User: The target is a C-type lectin domain-containing protein from Ostreidae.

Target sequence: MEMKLALTIAVMSVATSAMHVQGMNSVTFELIDGAILTSPSIATSGVISSKEGVGVITCCLACAGTGNCAGIFYDSSLSICKPYSFQNYTSMNIYGIQNFVKISPECEKQGHTFNSKYRLCFDLFTNMLPWNQSRDACQEIGGQLMMLDTVPKIEFMTGYIGHIYPDANFWHIGASDADNEGYWRWLNGAAVSDIRVTTTDQLELDQLDCSALNRKNTAIQMVMCETTRRRICEWPNLI

Starting minibinder sequence: SEAEIVKYVNEGIAKVKKGDLEMAKELKKFLVQTLRESKSKLKSGRAGEVNESEIRTAEEFIYEVDDLEKELLQ

The predicted pose of the binder on its target:
Amino acid sequence: MEMKLALTIAVMSVATSAMHVQGMNSVTFELIDGAILTSPSIATSGVISSKEGVGVITCCLACAGTGNCAGIFYDSSLSICKPYSFQNYTSMNIYGIQNFVKISPECEKQGHTFNSKYRLCFDLFTNMLPWNQSRDACQEIGGQLMMLDTVPKIEFMTGYIGHIYPDANFWHIGASDADNEGYWRWLNGAAVSDIRVTTTDQLELDQLDCSALNRKNTAIQMVMCETTRRRICEWPNLI
Amino acid sequence: SEAEIVKYVNEGIAKVKKGDLEMAKELKKFLVQTLRESKSKLKSGRAGEVNESEIRTAEEFIYEVDDLEKELLQ
Repeated sequence: MEMKLALTIAVMSVATSAMHVQGMNSVTFELIDGAILTSPSIATSGVISSKEGVGVITCCLACAGTGNCAGIFYDSSLSICKPYSFQNYTSMNIYGIQNFVKISPECEKQGHTFNSKYRLCFDLFTNMLPWNQSRDACQEIGGQLMMLDTVPKIEFMTGYIGHIYPDANFWHIGASDADNEGYWRWLNGAAVSDIRVTTTDQLELDQLDCSALNRKNTAIQMVMCETTRRRICEWPNLI
Repeated sequence: SEAEIVKYVNEGIAKVKKGDLEMAKELKKFLVQTLRESKSKLKSGRAGEVNESEIRTAEEFIYEVDDLEKELLQ
């Protein structure tokens, strides 16, 4: 288990004359490992402003006070603060640039797990249900079975689950071809491009109309809808 | 039983690793049939005869055999 570096700062609302009266809120910023942060990422991000001669806490406070601020780039060597409204991780790594992402208050308030690097709001549920009941269980609490629609998201979830539940391999996710055999769709209707299939020698299997993350293979694959499995719920509207 | 499935499939996998591509096809056919029988029992009110661990084991084995077959065909 790796410890994450996070900054939690107090944000005061202007309402009373007494600063130590209950008007204070907290905002948490998570430092993102620079392993995937690169130079073009900074250039293509929505930088709001650039401030010199300030510390990282002051930089975070400035972001917390700005309504559309999603995080900061902070150059510790030059004391340069760049709040941003969005970020792009397709760029090269730059030494000395720290990326602090503001934690989503709504995801956190509802008690879900937030990952700031991938901007995911999700939870893991270990009670085993068939796929339809798993879908309904996520929806009952305002979420949905997770869309694992990108390779980085699949890899992140595989590693995250492997750290917490190393012996649990299959997890229900939000893809199915039950409405139109052979045409896999996420629950929001988007086409699934990377579901793993058996070879054609095993032919079209009307037995396998639902999906799961196969953690050990780092892949999404077809499974029987009737088999009980653990599930991943997400709340994309709370990020 | 699940133990019998595991034993048969592991013995077959050992042959596939030695290059027996026909065994790979036979294993996948066996595993698919196991899933079909289990689904039939679930739909027909014979759910008490179904071992869900057996189903999950079969689903995992299909992809393991498929991976081995693909590796040999390269």

All structures and binding changes here come from computational prediction, not from laboratory measurement. What does the swap K39R do to the binder?

Expert: K39R leaves predicted affinity about the same. On the binder's second helix, K39 forms a salt bridge with target E226, hydrogen-bonds to the backbone of Q207, and rests against both residues and M224. Arginine keeps the salt bridge and the packing with Q207 and M224, but drops the hydrogen bond. Binder L35 and R56 also lose touch with target M224 and M128, respectively. Either positive side chain seems to suit this spot, and the starting design remains the template, the best design so far.

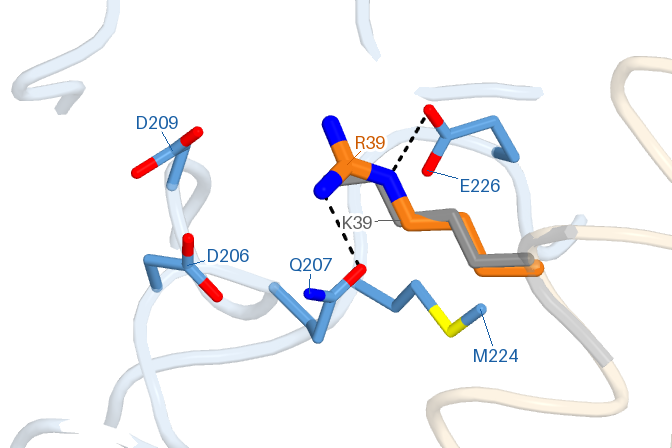
K39R, with the old side chain in gray, the new one in orange, and target residues including Q207, M224 and E226 in blue. The close-ups each come from a single predicted structure, whose polar contacts are dashed; only those that persist from model to model count as bonds in the text.

User: How does a candidate with E59V/Y63R fare?

Expert: E59V/Y63R is predicted to weaken binding greatly. Both positions lie on the binder's third helix. In the template, E59 pairs with target R229, hydrogen-bonds to the backbone of M224 and touches V223. Binder Y63 lies against target R196, T198 and Q221 and bonds to the backbone of M222. Valine cannot make glutamate's polar contacts, and arginine may be repelled by target R196. The candidate cannot be placed reliably on the target, however, and neither swap can be blamed alone. Both are dropped.

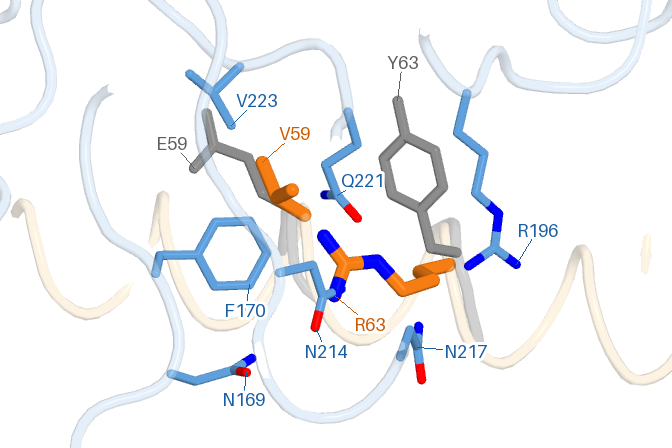
E59V/Y63R laid onto the template's pose, near target F170, R196, Q221 and V223.

User: What about L35D/Y63H?

Expert: L35D/Y63H brings a large predicted loss, so the template stays. L35, on the binder's second helix, makes a hydrophobic contact with target M224, where a charged aspartate would probably fit poorly. Histidine at binder position 63 is smaller than tyrosine and may not cover the same surface around target Q221. With no dependable bound structure, the share of each swap is unknown.

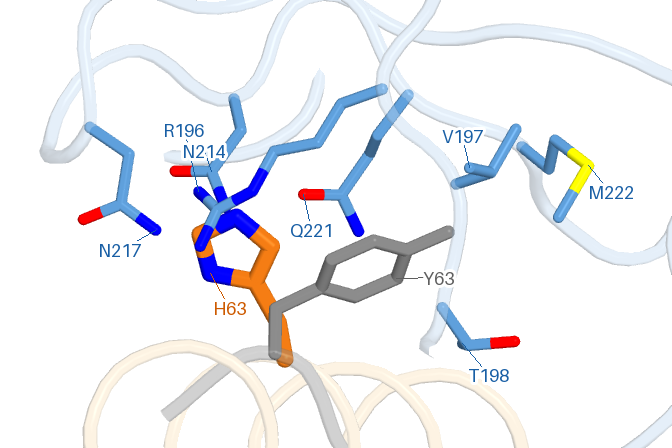
Y63H superimposed on the template's pose, with target R196, T198, Q221 and M222.

User: And E59R by itself?

Expert: With E59R, predicted affinity is far lower. The swap reverses the charge that faces target R229, likely turning attraction into repulsion, and brings a longer side chain toward the target backbone at M224. The new contacts are uncertain because no clear binding arrangement emerges, but changing this position alone is enough for a large predicted loss. The template keeps E59.

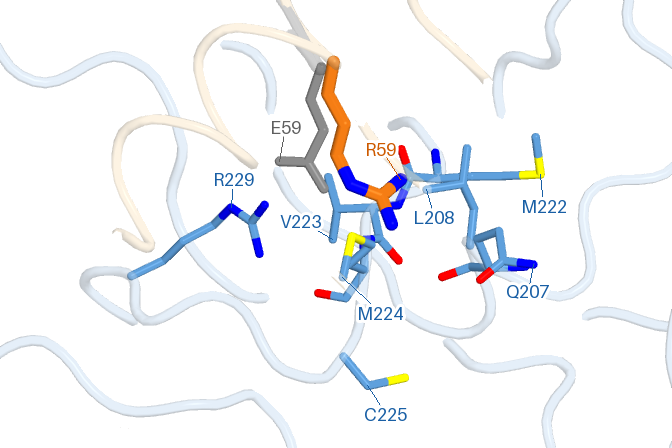
E59R laid onto the template's pose, among target V223, M224, C225 and R229.

User: What happens with E52P/I62Y?

Expert: E52P/I62Y comes out far ahead in the prediction and becomes the template. Both swaps are on the third helix. Binder I62 touches target T198, whereas the larger tyrosine lies against T200 and L205 and hydrogen-bonds to E204. Binder E52 packs against and hydrogen-bonds to target T228, which proline only grazes.

The binder also shifts on the target: its E59 now leans on target M224 instead of V223, and its Y63 picks up V223. The tyrosine's reach could favor this arrangement, as could proline's constraint on the backbone, so the credit belongs to the pair.

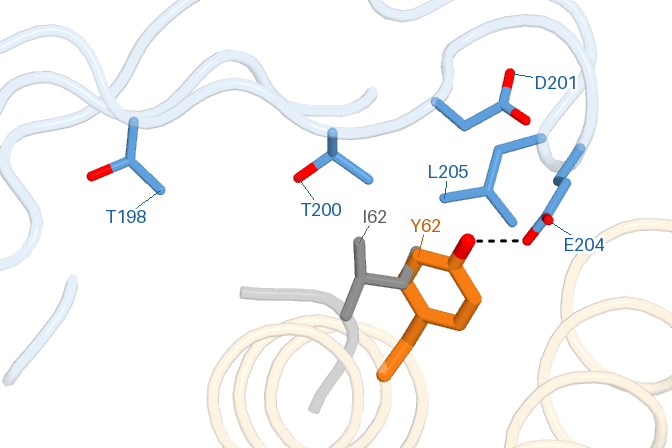
I62Y beside target T198, T200, E204 and L205.

User: On this template, what does E59Y do?

Expert: E59Y is predicted to diminish binding sharply and is not kept. Binder E59 now hydrogen-bonds to target T227 as well as the M224 backbone, and still pairs with R229. The tyrosine candidate has no trustworthy placement. Since a neutral aromatic and a positive arginine both do badly here, the site probably favors glutamate's negative charge, its size, or both.

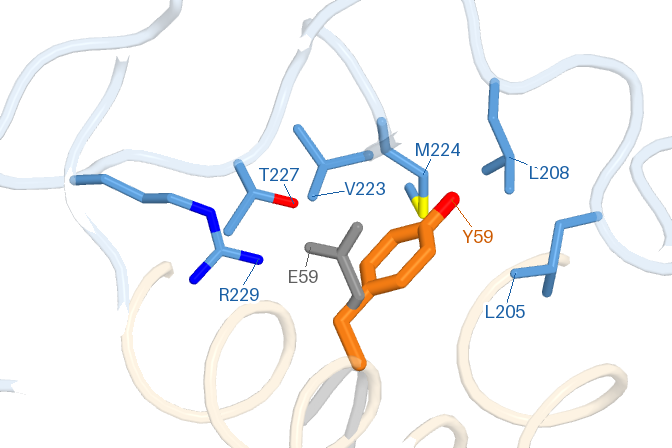
E59Y overlaid on the template's pose, with target V223, M224, T227 and R229.

User: How does K70S compare?

Expert: K70S comes out behind in the prediction. In the template, this third-helix lysine hydrogen-bonds to the backbone of target T199. Serine makes no lasting contact, presumably because it is too short to reach. Binder E59 regains its contact with target V223, which apparently does not compensate, and K70 stays.

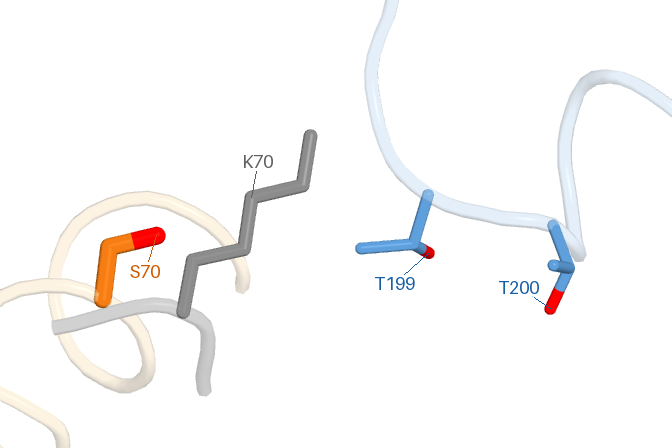
K70S next to target T199 and T200.

User: What is the outcome for E60F/Y63V?

Expert: Predicted affinity is much lower with E60F/Y63V. E60, on the binder's third helix, rests on target F170 and forms a salt bridge with R229. Binder Y63 now sits among target F170, T200, Q221 and V223. Phenylalanine removes the charge at 60, and valine probably leaves much of the space at 63 empty. Either could matter, and the predicted complex is too uncertain to show what replaces those contacts. The template is unchanged.

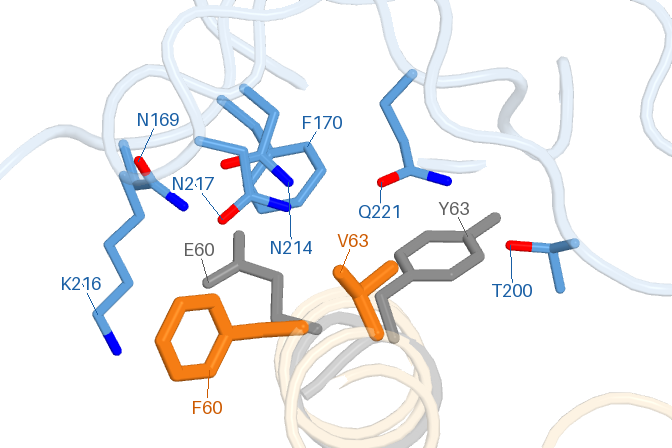
E60F/Y63V laid onto the template's pose, near target F170, T200, N217 and Q221.

User: And R56L/Y63F?

Expert: R56L/Y63F is about level with the template in the prediction. On the third helix, binder R56 touches target M128, T227 and T228 and hydrogen-bonds to T228, while leucine keeps only the T227 contact. Phenylalanine at 63 loses the bond to the target's M222 backbone, but still fits against F170, Q221 and V223, trading T200 for T198. Elsewhere, binder D66 meets target T198, and binder K70 comes near the like-charged target R196. The lost hydrogen bonds appear dispensable in this combination, but neither swap is carried forward.

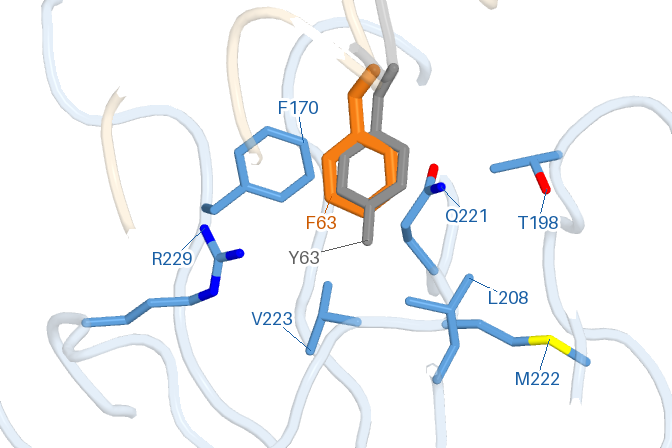
Y63F with target F170, T198, Q221, M222 and V223.

User: What does Y62F change?

Expert: Y62F makes little difference to predicted binding. Without the hydroxyl, the hydrogen bond to target E204 gives way to simple packing, and the ring stays against T200 and L205. Binder V32 loses its contact with target L205. The hydroxyl seems to contribute little, and the template retains Y62.

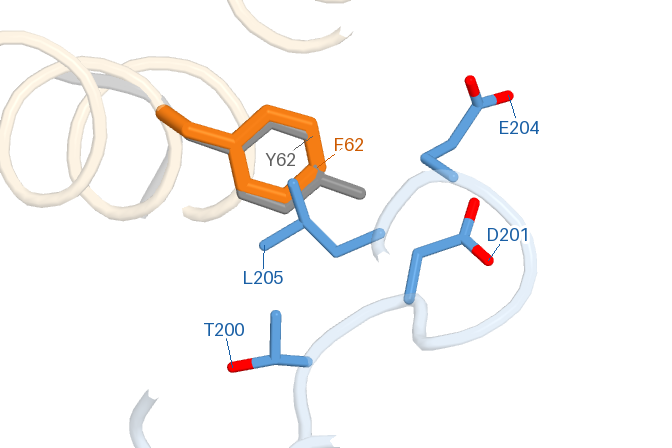
Y62F alongside target T200, D201, E204 and L205.

User: How about I55M?

Expert: I55M is predicted to strengthen binding, and it joins the template. Isoleucine at this third-helix position touches target T227, while methionine lies against E226 instead. Binder R56 also stops packing against target T228. The longer, unbranched side chain may settle more easily along the nonpolar part of E226, though this exchange of contacts does not fully explain the gain.

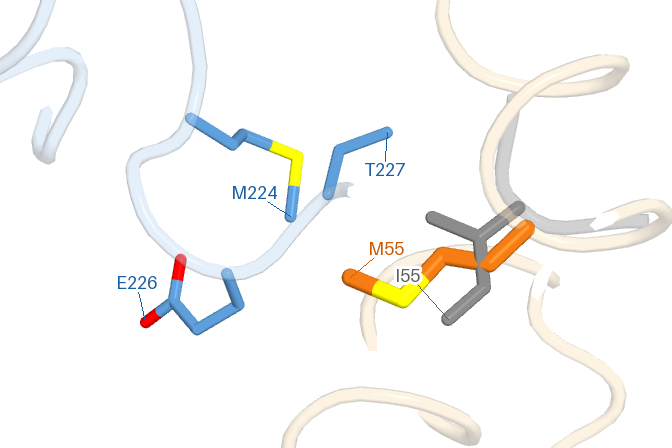
I55M near target M224, E226 and T227.

User: What does Y63F do alone, with M55 in place?

Expert: Y63F gives no clear predicted gain or loss. The ring keeps its contacts with target F170, T200, Q221 and V223 and gives up the hydrogen bond to the M222 backbone, while binder E59 adds packing against target T227. This suggests that the ring matters more than its hydroxyl. Y63 remains in the template.

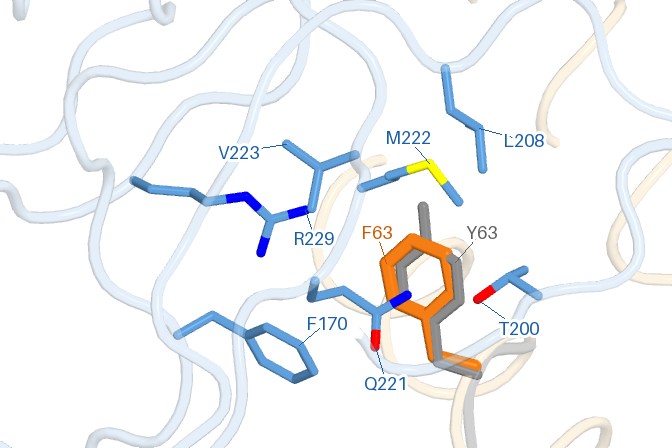
Y63F among target F170, T200, Q221, M222 and V223.

User: What about V32S?

Expert: Predicted affinity holds roughly steady with V32S. On the binder's second helix, V32 now touches target E204. Serine keeps that contact and adds a hydrogen bond to the same residue's backbone. Target D201 also gains a salt bridge with binder K28 and a backbone hydrogen bond with binder D66, although the two aspartates bring like charges together. These effects may offset one another, and the swap is not adopted.

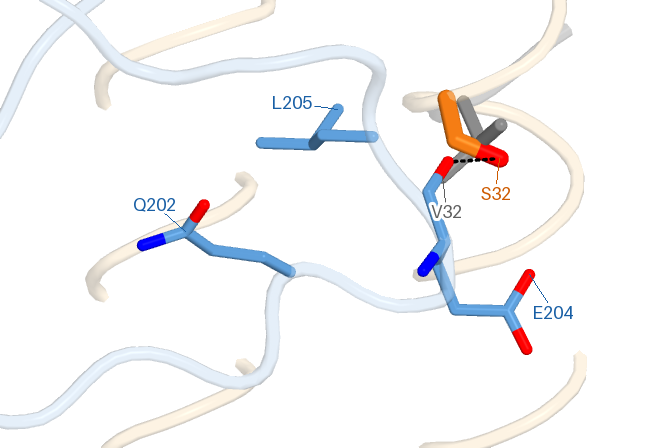
V32S beside target Q202, E204 and L205.

User: How does the Y62L candidate do?

Expert: Y62L roughly ties with the template in the prediction, so Y62 stays. Tyrosine lies against target T200 and L205, whereas leucine has no consistent target contact, and binder V32 moves from target E204 to L203. The contacts do not explain why losing the ring costs so little. The result is also a reason not to credit the predicted gain of E52P/I62Y to the aromatic ring alone.

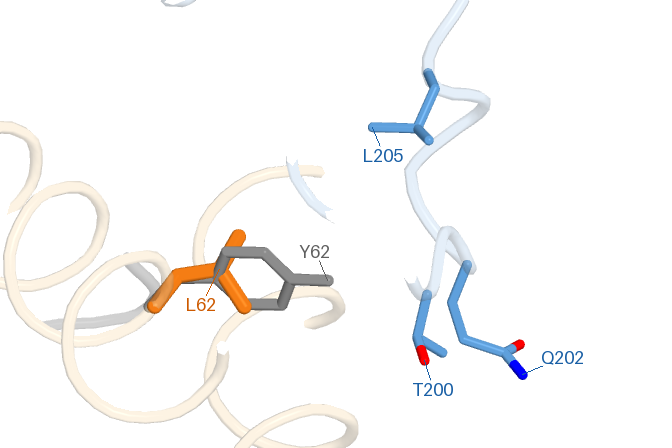
Y62L with target T200, Q202 and L205.

User: And I5M/Y63F?

Expert: I5M/Y63F leaves predicted binding essentially unchanged. Position 5, on the binder's first helix, makes no stable target contact as either isoleucine or methionine. F63 behaves as it does alone, keeping the ring's packing and losing the bond to target M222, with binder E59 again resting on target T227. Neither swap is kept.

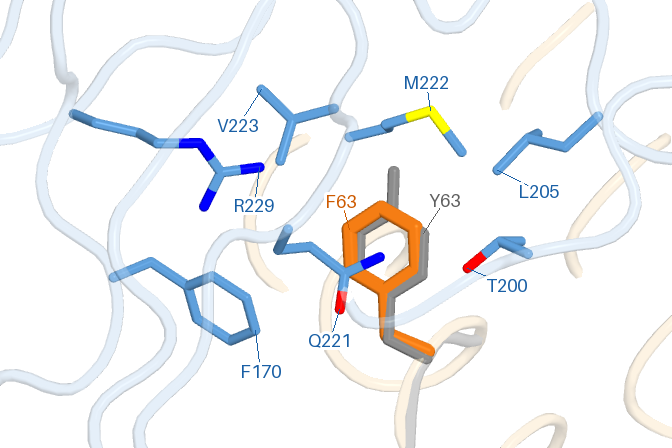
Y63F surrounded by target F170, T200, Q221, M222 and V223.

User: Which design is best overall?

Expert: The template carrying E52P/I55M/I62Y is best, with a confidently modelled interface and much higher predicted affinity than the start.

Its sequence: SEAEIVKYVNEGIAKVKKGDLEMAKELKKFLVQTLRESKSKLKSGRAGEVNPSEMRTAEEFYYEVDDLEKELLQ

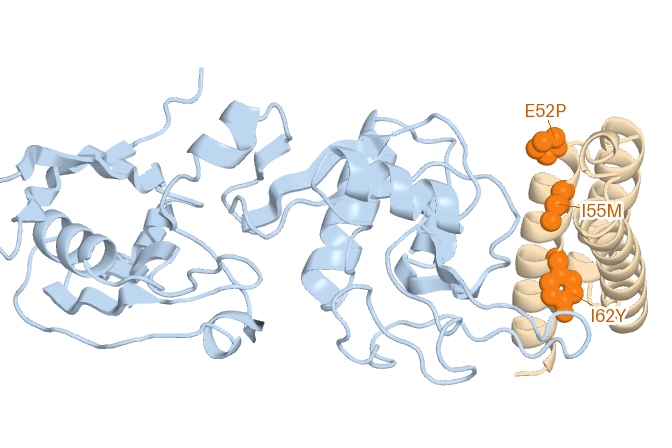
The whole complex, with the target in pale blue, the binder in pale orange, and the side chains changed by E52P/I55M/I62Y as orange spheres.

User: What does this target want from a binder?

Expert: The predictions favor an interface carried mainly by the binder's third helix. The clearest preference is glutamate at 59, facing target R229, T227 and the M224 backbone. At 63, tyrosine and phenylalanine serve about equally against target F170, T200, Q221 and V223. Methionine is favored over isoleucine at 55, beside target E226, and lysine over serine at 70, where it reaches the target's T199 backbone. P52 and Y62 are favored as a pair, although phenylalanine or leucine can then stand in at 62. The second helix adds hydrophobic contacts, from L35 to target L205 and M224 and from L42 to target E226, and it tolerates V32S and, in the starting design, K39R.

Above all, the predictions argue against a positive or bulky aromatic residue at 59. Valine at 59, aspartate at 35, phenylalanine at 60, and arginine, histidine or valine at 63 also warrant caution, though each appears only in a double swap with a large predicted loss, so its own cost is unknown.